# Designing a minibinder for a TetR/AcrR family regulator

How do you bind a surface that is both charged and oily? Our target, a TetR/AcrR family transcriptional regulator from Propionibacteriales, has a largely helical site where arginines, a lysine and an aspartate sit among methionines, a proline and a tyrosine. Nonpolar groups gain from being covered, while charged ones give up their water reluctantly.

Here is the target: MTPARRRWNRPPLSKDAIVSASLELVDAEGLGALTMRRVADELDVAPMSLYRHVKDRQALLVGMLDAVALAVRPVPRGSSPRGEIGEILRSLHDTFRTHPWVIGVLANDGLASEHIMPLIDQALGCLLRAGLPEKEAARGWGILFHHLVGETLFTHRTGPTYAQTLIRSMDLTQMPSLARLAQSEPRPHSDAVEDSLDLLLDCVLPHEGERPPRGI

And here is our starting minibinder, 89 residues long: SLEIPEEALKGSGKSAEEYLRKLAEKLRKQVEKEYEKEIKTSGLSPKTLKDQLEDEAKDMIMQQLDKVKDQLGDKYEEIMKDVFKIIEN

Predicted complex (target, then binder):
Amino acid sequence: MTPARRRWNRPPLSKDAIVSASLELVDAEGLGALTMRRVADELDVAPMSLYRHVKDRQALLVGMLDAVALAVRPVPRGSSPRGEIGEILRSLHDTFRTHPWVIGVLANDGLASEHIMPLIDQALGCLLRAGLPEKEAARGWGILFHHLVGETLFTHRTGPTYAQTLIRSMDLTQMPSLARLAQSEPRPHSDAVEDSLDLLLDCVLPHEGERPPRGI
Amino acid sequence: SLEIPEEALKGSGKSAEEYLRKLAEKLRKQVEKEYEKEIKTSGLSPKTLKDQLEDEAKDMIMQQLDKVKDQLGDKYEEIMKDVFKIIEN
């Protein structure tokens, strides 16, 4: 087979090719741009051809979540539960920053990937090894995860928020706490994430000399 | 209803084909109706909103088309193309 013949032969359409094209589209233009017509255009096929490989939009979204989950940077087991869960949270945060649309699919579409479950299990294991009872480990994970979601939603944008702009234009005479905080120099968002993770881990994990509550 | 009737499931491919074409026309009207309801509140461009609503209609008709794949036989691909064309106007 000659090289010229290989250039004119396209690989067969596959679910993986459809997911990859959809990821490129959504990473560039956001989740709202995702339509079968747009994905088909990227692949130079008719939209109908996609339905032979992906049954519906939900299956496509789950396939996209699976691809993202499989690409999450793994975290080796460490001797310190705090250090290990900190790395897991940073790995997930990096993933959410790269693919912020994932938050919308998890929260608004209510979908998930089975391929992230080993990392979640590892994070829960860190909390249990740190001495948390099962209910407190589940709650602690929820707090940490919801913080990452909020950080992604509010910090992937550049510049001041509408609320910050509004506060700077207001008469704050009757709002002295806002007036004091409005004088503070804003911190870079990367420093704020590390500080907030450290603060939350201090709250969630047992402190030196403290013992977990006895379970009942 | 949007479900294919039992007679078309048991009948010939022509009965299933006729139902699917009528369903596609109904879904097209629903796309246009939903477009008018959502265009001012969706935050999407007119083209993107229409494409998303057409995707929903196609998802629905694919569920019914798969139920009668055997009855349609060799015409399955032709009928799928035709009903997609109806939904896209």
């Amino acid at each position: 087979m000659t090289p010229a013949r290989r250039r004119w032969n396209r690989p067969p359409l596959s679910k993986d090719a459809i997911v990859s094209a959809s990821l490129e589209l959504v990473d560039a233009e956001g989740l709202g741009a995702l339509t079968m017509r747009r994905v088909a255009d990227e692949l130079d096929v008719a939209p109908m051809s996609l339905y032979r490989h992906v049954k519906d939009r939900q299956a496509l979204l789950v396939g996209m979540l699976d691809a993202v989950a499989l690409a999450v940077r793994p975290v080796p087991r460490g001797s310190s539960p705090r250090g290990e869960i900190g790395e897991i949270l940073r790995s997930l945060h990096d993933t959410f920053r790269t693919h912020p649309w994932v938050i919308g699919v998890l929260a608004n579409d209510g979908l998930a990937s089975e391929h992230i479950m080993p990392l979640i299990d590892q994070a829960l294991g860190c909390l249990l090894r740190a001495g948390l009872p099962e209910k407190e480990a589940a709650r602690g994970w929820g707090i940490l995860f919801h913080h990452l979601v909020g950080e992604t939603l509010f910090t992937h944008r550049t510049g001041p928020t509408y609320a910050q702009t509004l506060i700077r234009s207001m008469d704050l005479t009757q709002m002295p706490s806002l007036a004091r905080l409005a004088q503070s120099e804003p911190r870079p968002h990367s420093d704020a994430v590390e500080d907030s993770l450290d603060l939350l881990l201090d709250c969630v994990l047992p402190h030196e000399g403290e013992r977990p509550p006895r379970g009942i | 209803s949007l479900e294919i009737p039992e007679e078309a499931l048991k009948g010939s491919g022509k009965s299933a084909e006729e139902y699917l074409r009528k369903l596609a026309e109904k879904l097209r009207k629903q796309v246009e109706k939903e477009y008018e309801k959502e265009i001012k509140t969706s935050g999407l461009s007119p083209k993107t909103l229409k494409d998303q609503l057409e995707d929903e209609a196609k998802d629905m008709i694919m569920q019914q088309l798969d139920k009668v794949k055997d009855q349609l036989g060799d015409k399955y691909e032709e009928i799928m193309k035709d009903v997609f064309k109806i939904i896209e106007n």

Every structure and outcome that follows is a computed prediction, untested by experiment. Each step changes the binder and compares it with the parent sequence, the best design up to that point.

## 1. D59R

We begin in helix 3, reversing a charge with D59R. The starting design has no reliable placement on the target, so we cannot say what D59 touches. Taken alone, this variant is predicted to bind less tightly than the parent sequence. Its placement is also uncertain, leaving the loss unexplained, and we keep D59.

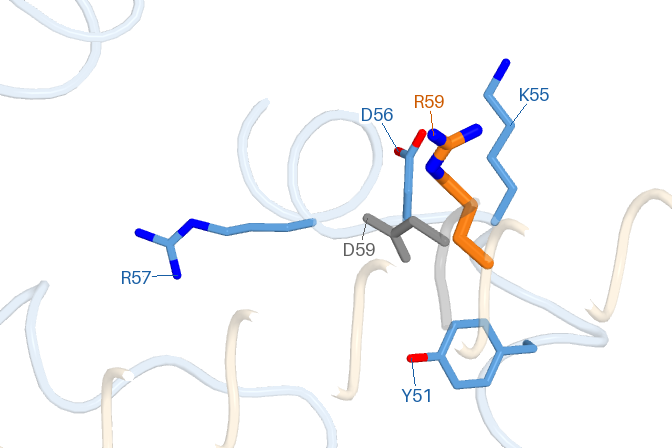
D59R with target Y51, K55, D56 and R57, showing the old side chain in gray, the new one in orange and the target's residues in blue. These views use one predicted model apiece and draw its polar contacts as dashes; the text counts only contacts that most of the models share.

## 2. D51S/E54N

D51S/E54N swaps two helix 3 acids, whose partners are unknown, for neutral polar residues. The predicted interaction with the target suffers. No trustworthy binding mode emerges, though less negative charge could be a handicap near an arginine-rich site. Both acids stay.

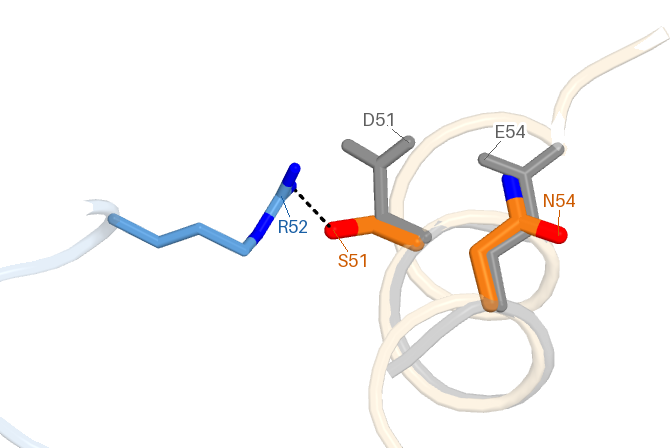
An overlay of D51S/E54N, with target R52.

## 3. E54R

E54R turns one of those same acids positive, again with no known contact to start from. Once it is made, the binder is expected to grip more loosely than the parent sequence does. Charge repulsion is plausible, but there is no dependable complex to check it against. We drop the change.

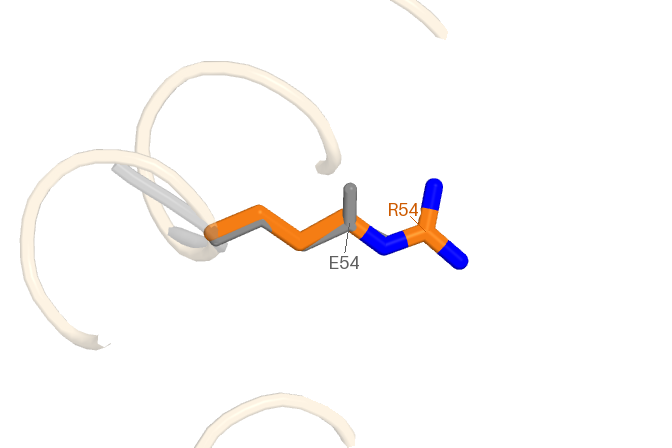
An overlay of E54R, with no target residue near enough to draw.

## 4. Q52L/F84W

Q52L/F84W replaces an amide with a hydrocarbon in helix 3 and enlarges a ring in helix 4. Neither original residue has an assignable partner. The computed verdict on binding is unfavorable. With the binder's position still unsettled, we cannot trace the cause, and neither change is kept.

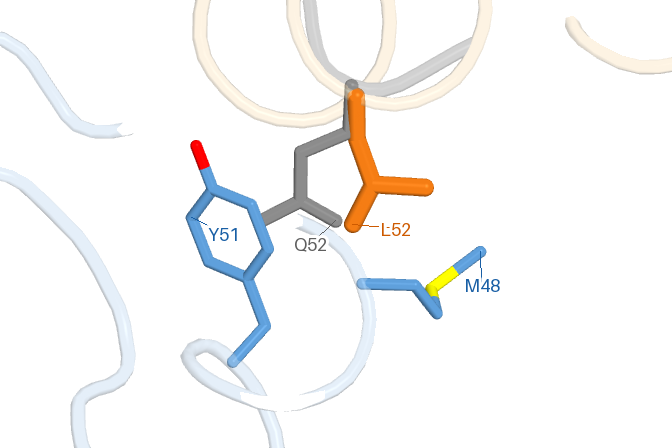
An overlay of Q52L, with target M48 and Y51.

## 5. D51N/M62V

In helix 3, where contacts remain undefined, D51N/M62V neutralizes an acid and trades flexible methionine for short, branched valine. The predicted call: worse. Lost charge or valine's weak taste for helices could contribute, though no credible interface appears to tell us. The parent sequence stands.

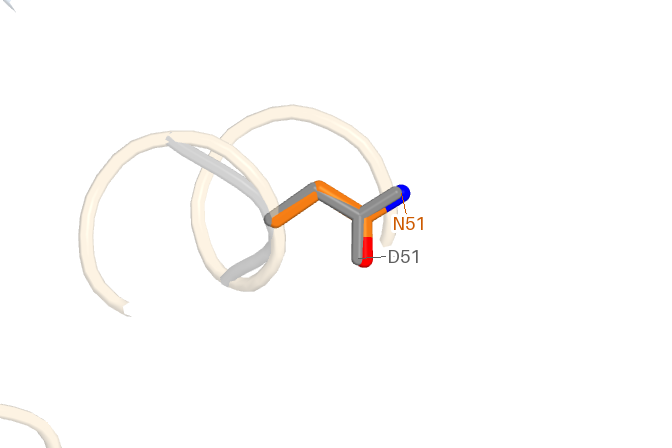
An overlay of D51N, with no target residue within drawing range.

## 6. M80L/K81S

M80L/K81S alters two neighbors in helix 4, exchanging one nonpolar residue for another and removing a positive charge. What they originally touch is unknown. Basically, the pair pushes predicted binding downward. The variant finds no clear seat on the target either, so we set it aside without a structural explanation.

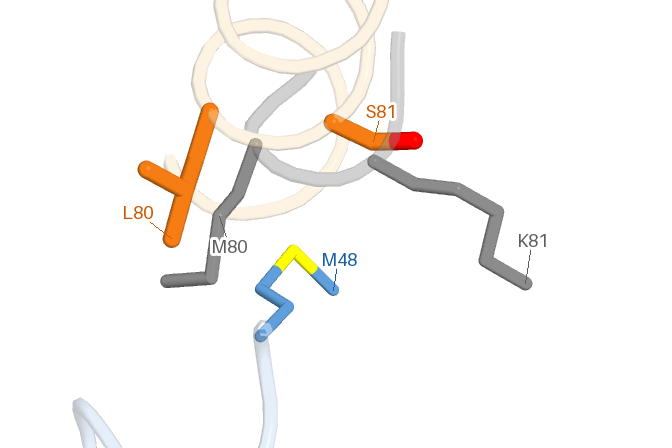
M80L/K81S, with target M48.

## 7. Q30K/K81E

Q30K/K81E adds a lysine to helix 2 and turns a helix 4 lysine into an acid, at positions with no established contacts. Taken as a pair, the changes are predicted to give far tighter binding, and this variant becomes the parent sequence.

Now we have a complex we can read. Binder E81 rests against target M48, while binder K30 makes no lasting contact. Swapping positive for negative at the edge of a basic site seems the likelier cause, but neither change is tested alone.

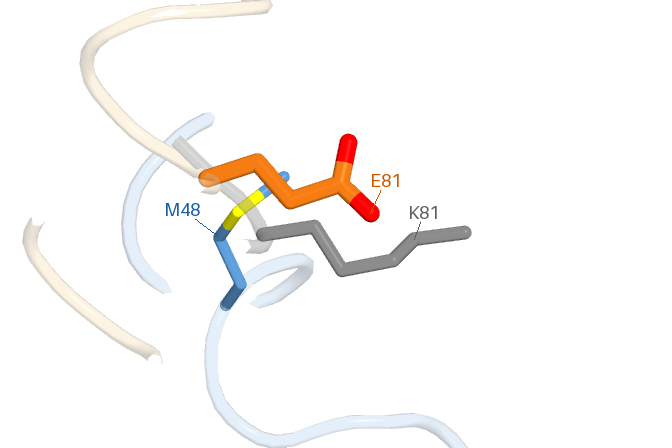
K81E, with target M48.

## 8. K47M/Q52F

K47M/Q52F makes two helix 3 residues nonpolar. Binder K47 sits near the like charge of target R37, and binder Q52 hydrogen-bonds to the backbone of target G32. The modelled interaction suffers badly, so we discard the pair.

The binder no longer docks convincingly. Phenylalanine cannot supply glutamine's hydrogen bond, and that loss may outweigh any relief from removing the lysine.

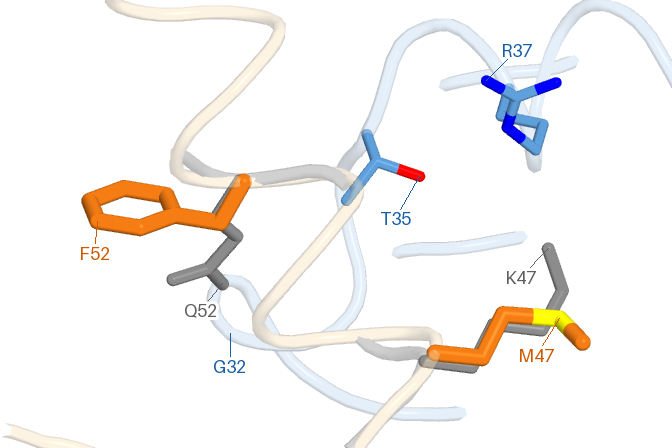
An overlay of K47M/Q52F, with target G32, T35 and R37.

## 9. Y19A/K47E

Y19A/K47E trims a helix 2 tyrosine with no persistent target contact and reverses the lysine charge near target R37. Once these changes are made, the binder is expected to grip more tightly, and both go forward.

Binder A19 also stays out of the interface, binder E47 only grazes target R37, and binder E88 loses its salt bridge to that arginine. So the gain may come from easing repulsion more than from forming a bond, though Y19A could contribute too.

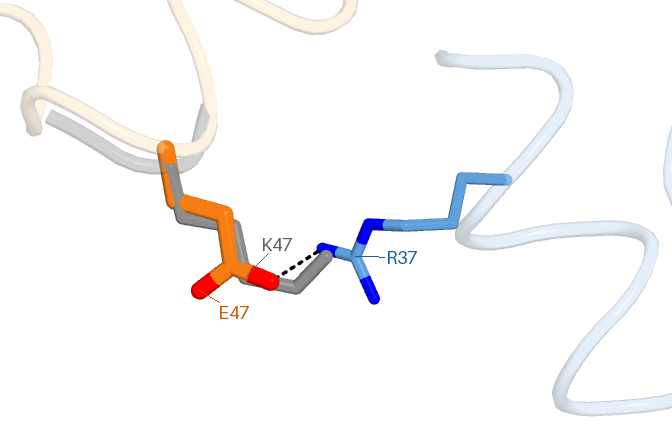
K47E, with target R37.

## 10. L65M

L65M puts a more flexible nonpolar chain at a helix 3 position that does not consistently touch the target. Looking at this change, the predicted verdict is neutral. The methionine makes no regular contact either, which probably explains the similar result. We keep leucine.

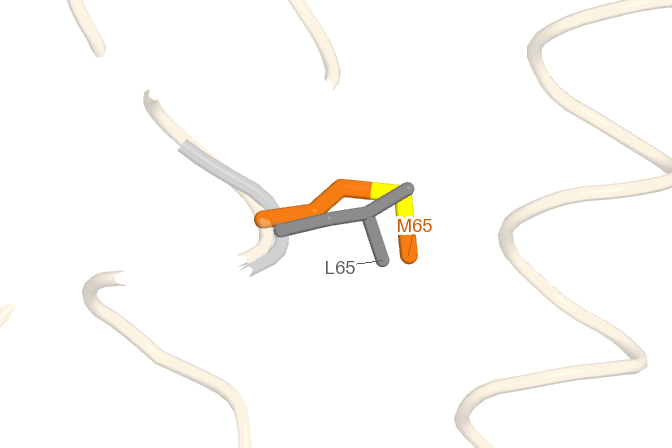
L65M, with no target residue close enough to show.

## 11. E81R

E81R reverses the charge of the helix 4 glutamate lying against target M48. The computed call: far worse.

The arginine only brushes that methionine. This single change shows that position 81 matters in its own right, probably because a positive group is unwelcome near the target's arginines and the packing loosens with it. E81 stays.

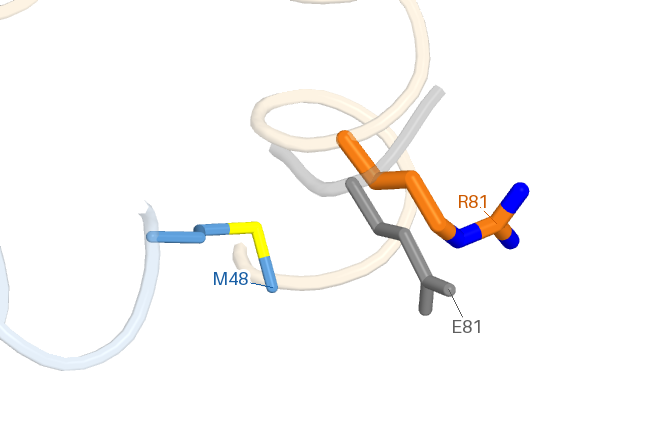
E81R, with target M48.

## 12. D59R/E81W

D59R/E81W replaces two acids. Binder D59 sits against target D56 and hydrogen-bonds to the backbone of target R57, while binder E81 meets target M48. Basically, this pair pushes predicted binding sharply downward, and we reject it.

The well-defined complex disappears. Arginine cannot accept a hydrogen bond as aspartate does, tryptophan may be too bulky, and the binder becomes more positive. Any of these could be responsible.

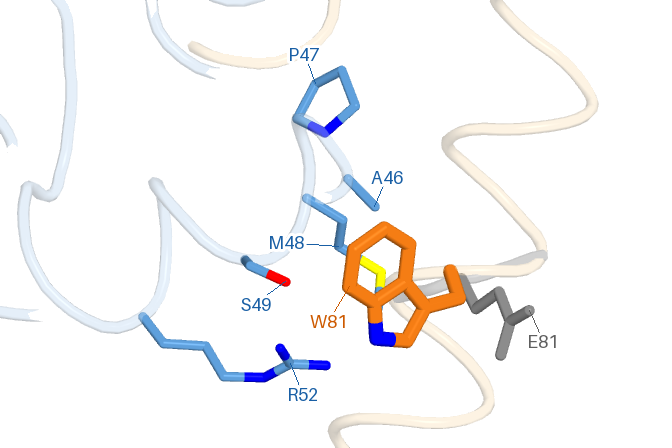
An overlay of E81W, with target A46, P47, M48, S49 and R52.

## 13. K58Y

K58Y puts an aromatic ring in helix 3, where the lysine leans on target Y51. Taken alone, this variant is predicted to bind more tightly, and it becomes the parent sequence.

Binder Y58 covers both P47 and Y51 of the target. Elsewhere, binder D55 gains packing against target T35, and binder M80 against target Y51. A broad ring likely fits this nonpolar patch better, and shedding a positive charge may help too.

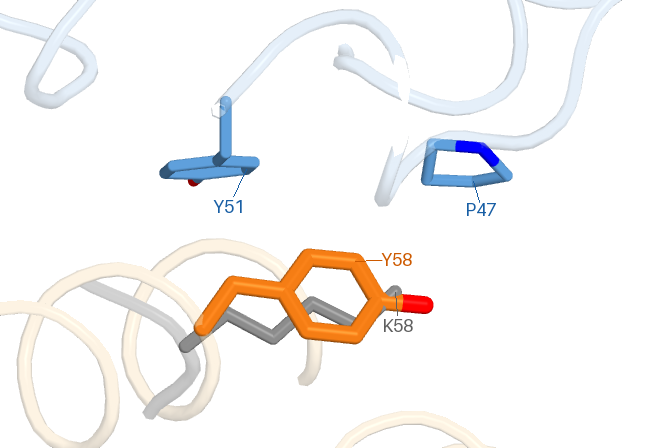
K58Y, with target P47 and Y51.

## 14. F84N/E88D

In helix 4, F84N/E88D makes a ring into a small amide and shortens an acid. Binder F84 lies across target M48 and Y51, while binder E88 just reaches target P47. The predicted interaction suffers greatly, and neither change survives.

Binder N84 retains only target M48. Binder D88 gains a salt bridge to target R37, and binder Y58 and M62 now reach M48, but binder M80 loses target Y51 and binder E81 loses M48. The new contacts apparently cannot make up for disturbed packing around the missing ring.

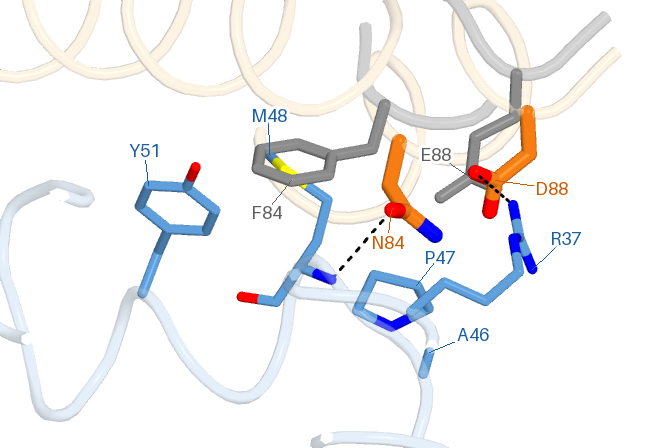
F84N/E88D, with target R37, A46, P47, M48 and Y51.

## 15. E77N

E77N neutralizes a helix 4 glutamate that forms a salt bridge with target R52. Once it is made, the binder is expected to grip about as tightly as the parent sequence does. The asparagine hydrogen-bonds to the same arginine, suggesting that a neutral polar partner is enough here. With no clear gain, E77 remains.

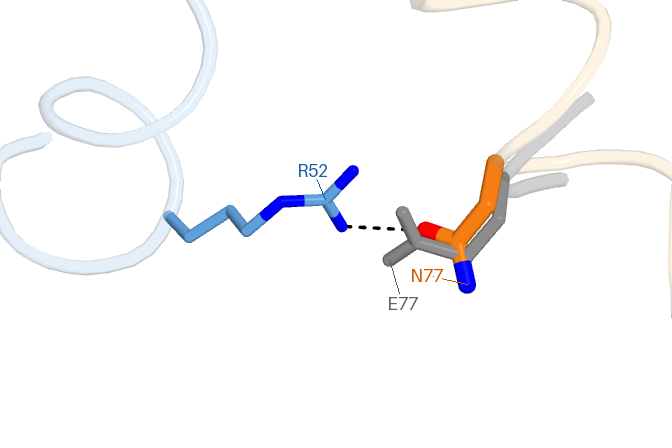
E77N, with target R52.

## 16. Y58F/F84V

Y58F/F84V removes the hydroxyl from the ring touching target P47 and Y51, and shrinks the residue spanning target M48 and Y51. Looking at this pair, the computed verdict is strongly unfavorable, so both original rings stay.

Binder F58 holds only target Y51, and binder V84 scarcely reaches target M48. Target Y51 also loses its hydrogen bond with binder D59 and its packing with binder M80. Valine is probably too small, although the missing hydroxyl may share the blame.

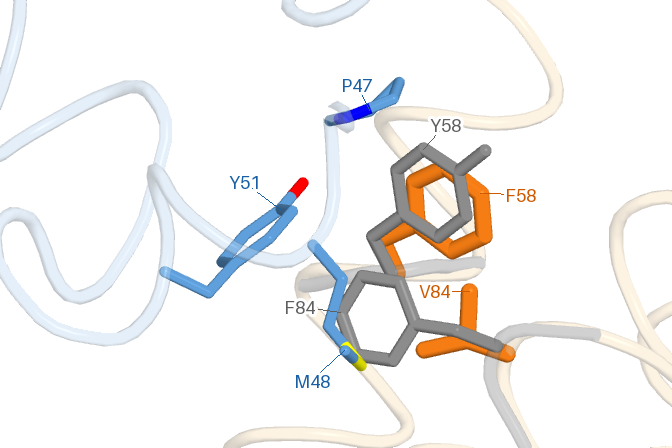
Y58F/F84V, with target P47, M48 and Y51.

## 17. E81I/F84Y

E81I/F84Y makes the acid beside target M48 nonpolar and adds a hydroxyl to the ring against target M48 and Y51. The predicted call: much worse.

We can no longer place the binder reliably. Losing the negative charge or burying a hydroxyl without a partner might each do harm, and we cannot separate them. The parent sequence is unchanged.

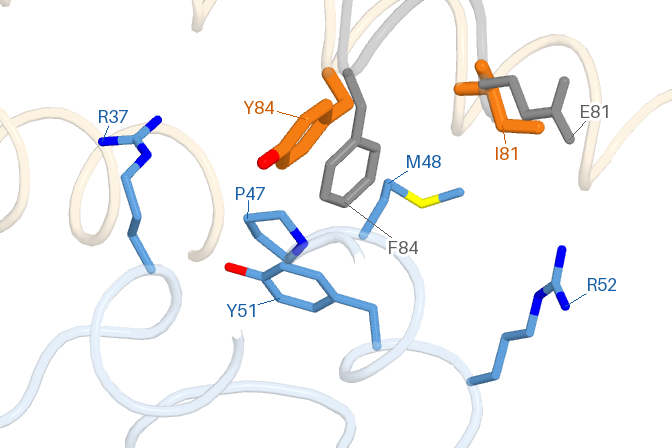
An overlay of E81I/F84Y, with target R37, P47, M48, Y51 and R52.

## 18. Q52Y/M62W

Q52Y/M62W brings two large rings into helix 3, where binder Q52 hydrogen-bonds to the backbone of target G32 and binder M62 presses on target Y51. Basically, the pair pushes modelled binding steeply downward, and we leave it behind.

No dependable arrangement remains. As in step 8, an aromatic replaces the glutamine, so a lost backbone bond is one suspect. Crowding by tryptophan is another.

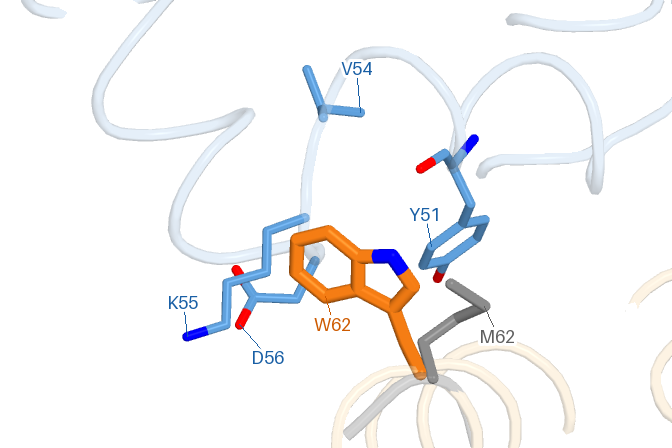
An overlay of M62W, with target Y51, V54, K55 and D56.

## What this target wants

The best design carries Y19A/Q30K/K47E/K58Y/K81E. It has a well-defined computed interface and is predicted to bind far better than the start.

Here is its sequence: SLEIPEEALKGSGKSAEEALRKLAEKLRKKVEKEYEKEIKTSGLSPETLKDQLEDEAYDMIMQQLDKVKDQLGDKYEEIMEDVFKIIEN

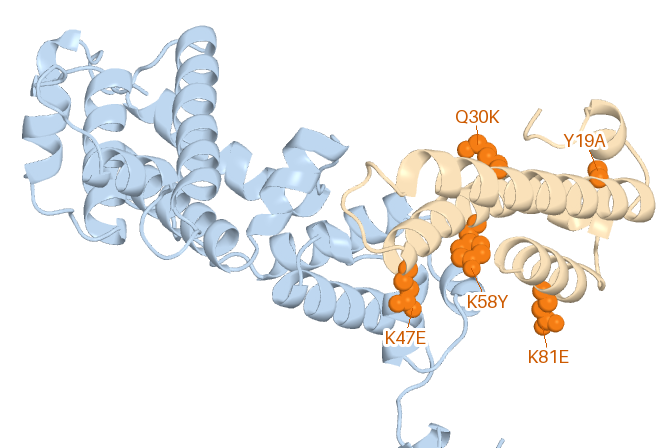
The whole final complex, with the target in pale blue, the binder in pale orange and side chains that differ from the start as orange spheres.

The predictions favor an interface built from binder helices 3 and 4, with a nonpolar center over target P47, M48 and Y51. Binder Y58 and F84 supply the rings, and M62 and M80 supply flexible packing. Tyrosine at 58 is supported by a single change, while the case for phenylalanine at 84 rests on paired ones.

Around that center, they favor acids and hydrogen-bonding side chains. Binder Q52, D55 and D59 bond to the target backbone at G32, M36 and R57, respectively, and D59 also bonds to target Y51. Binder D51 pairs with target R37, and binder E77 with target R52, though asparagine serves about as well at 77. Glutamate is the preferred residue among those tried at binder position 81, against target M48.

They argue against positive charge at binder positions 54, 59 and 81, and probably 47, although binder K50 remains near target R37. Variants that shrink F84, or put aromatics at binder positions 52 or 62, also fare poorly, always alongside another change. The modelled preference is to cover the oily patch closely, preserve the backbone hydrogen bonds, and meet the target's arginines with acidic or polar partners.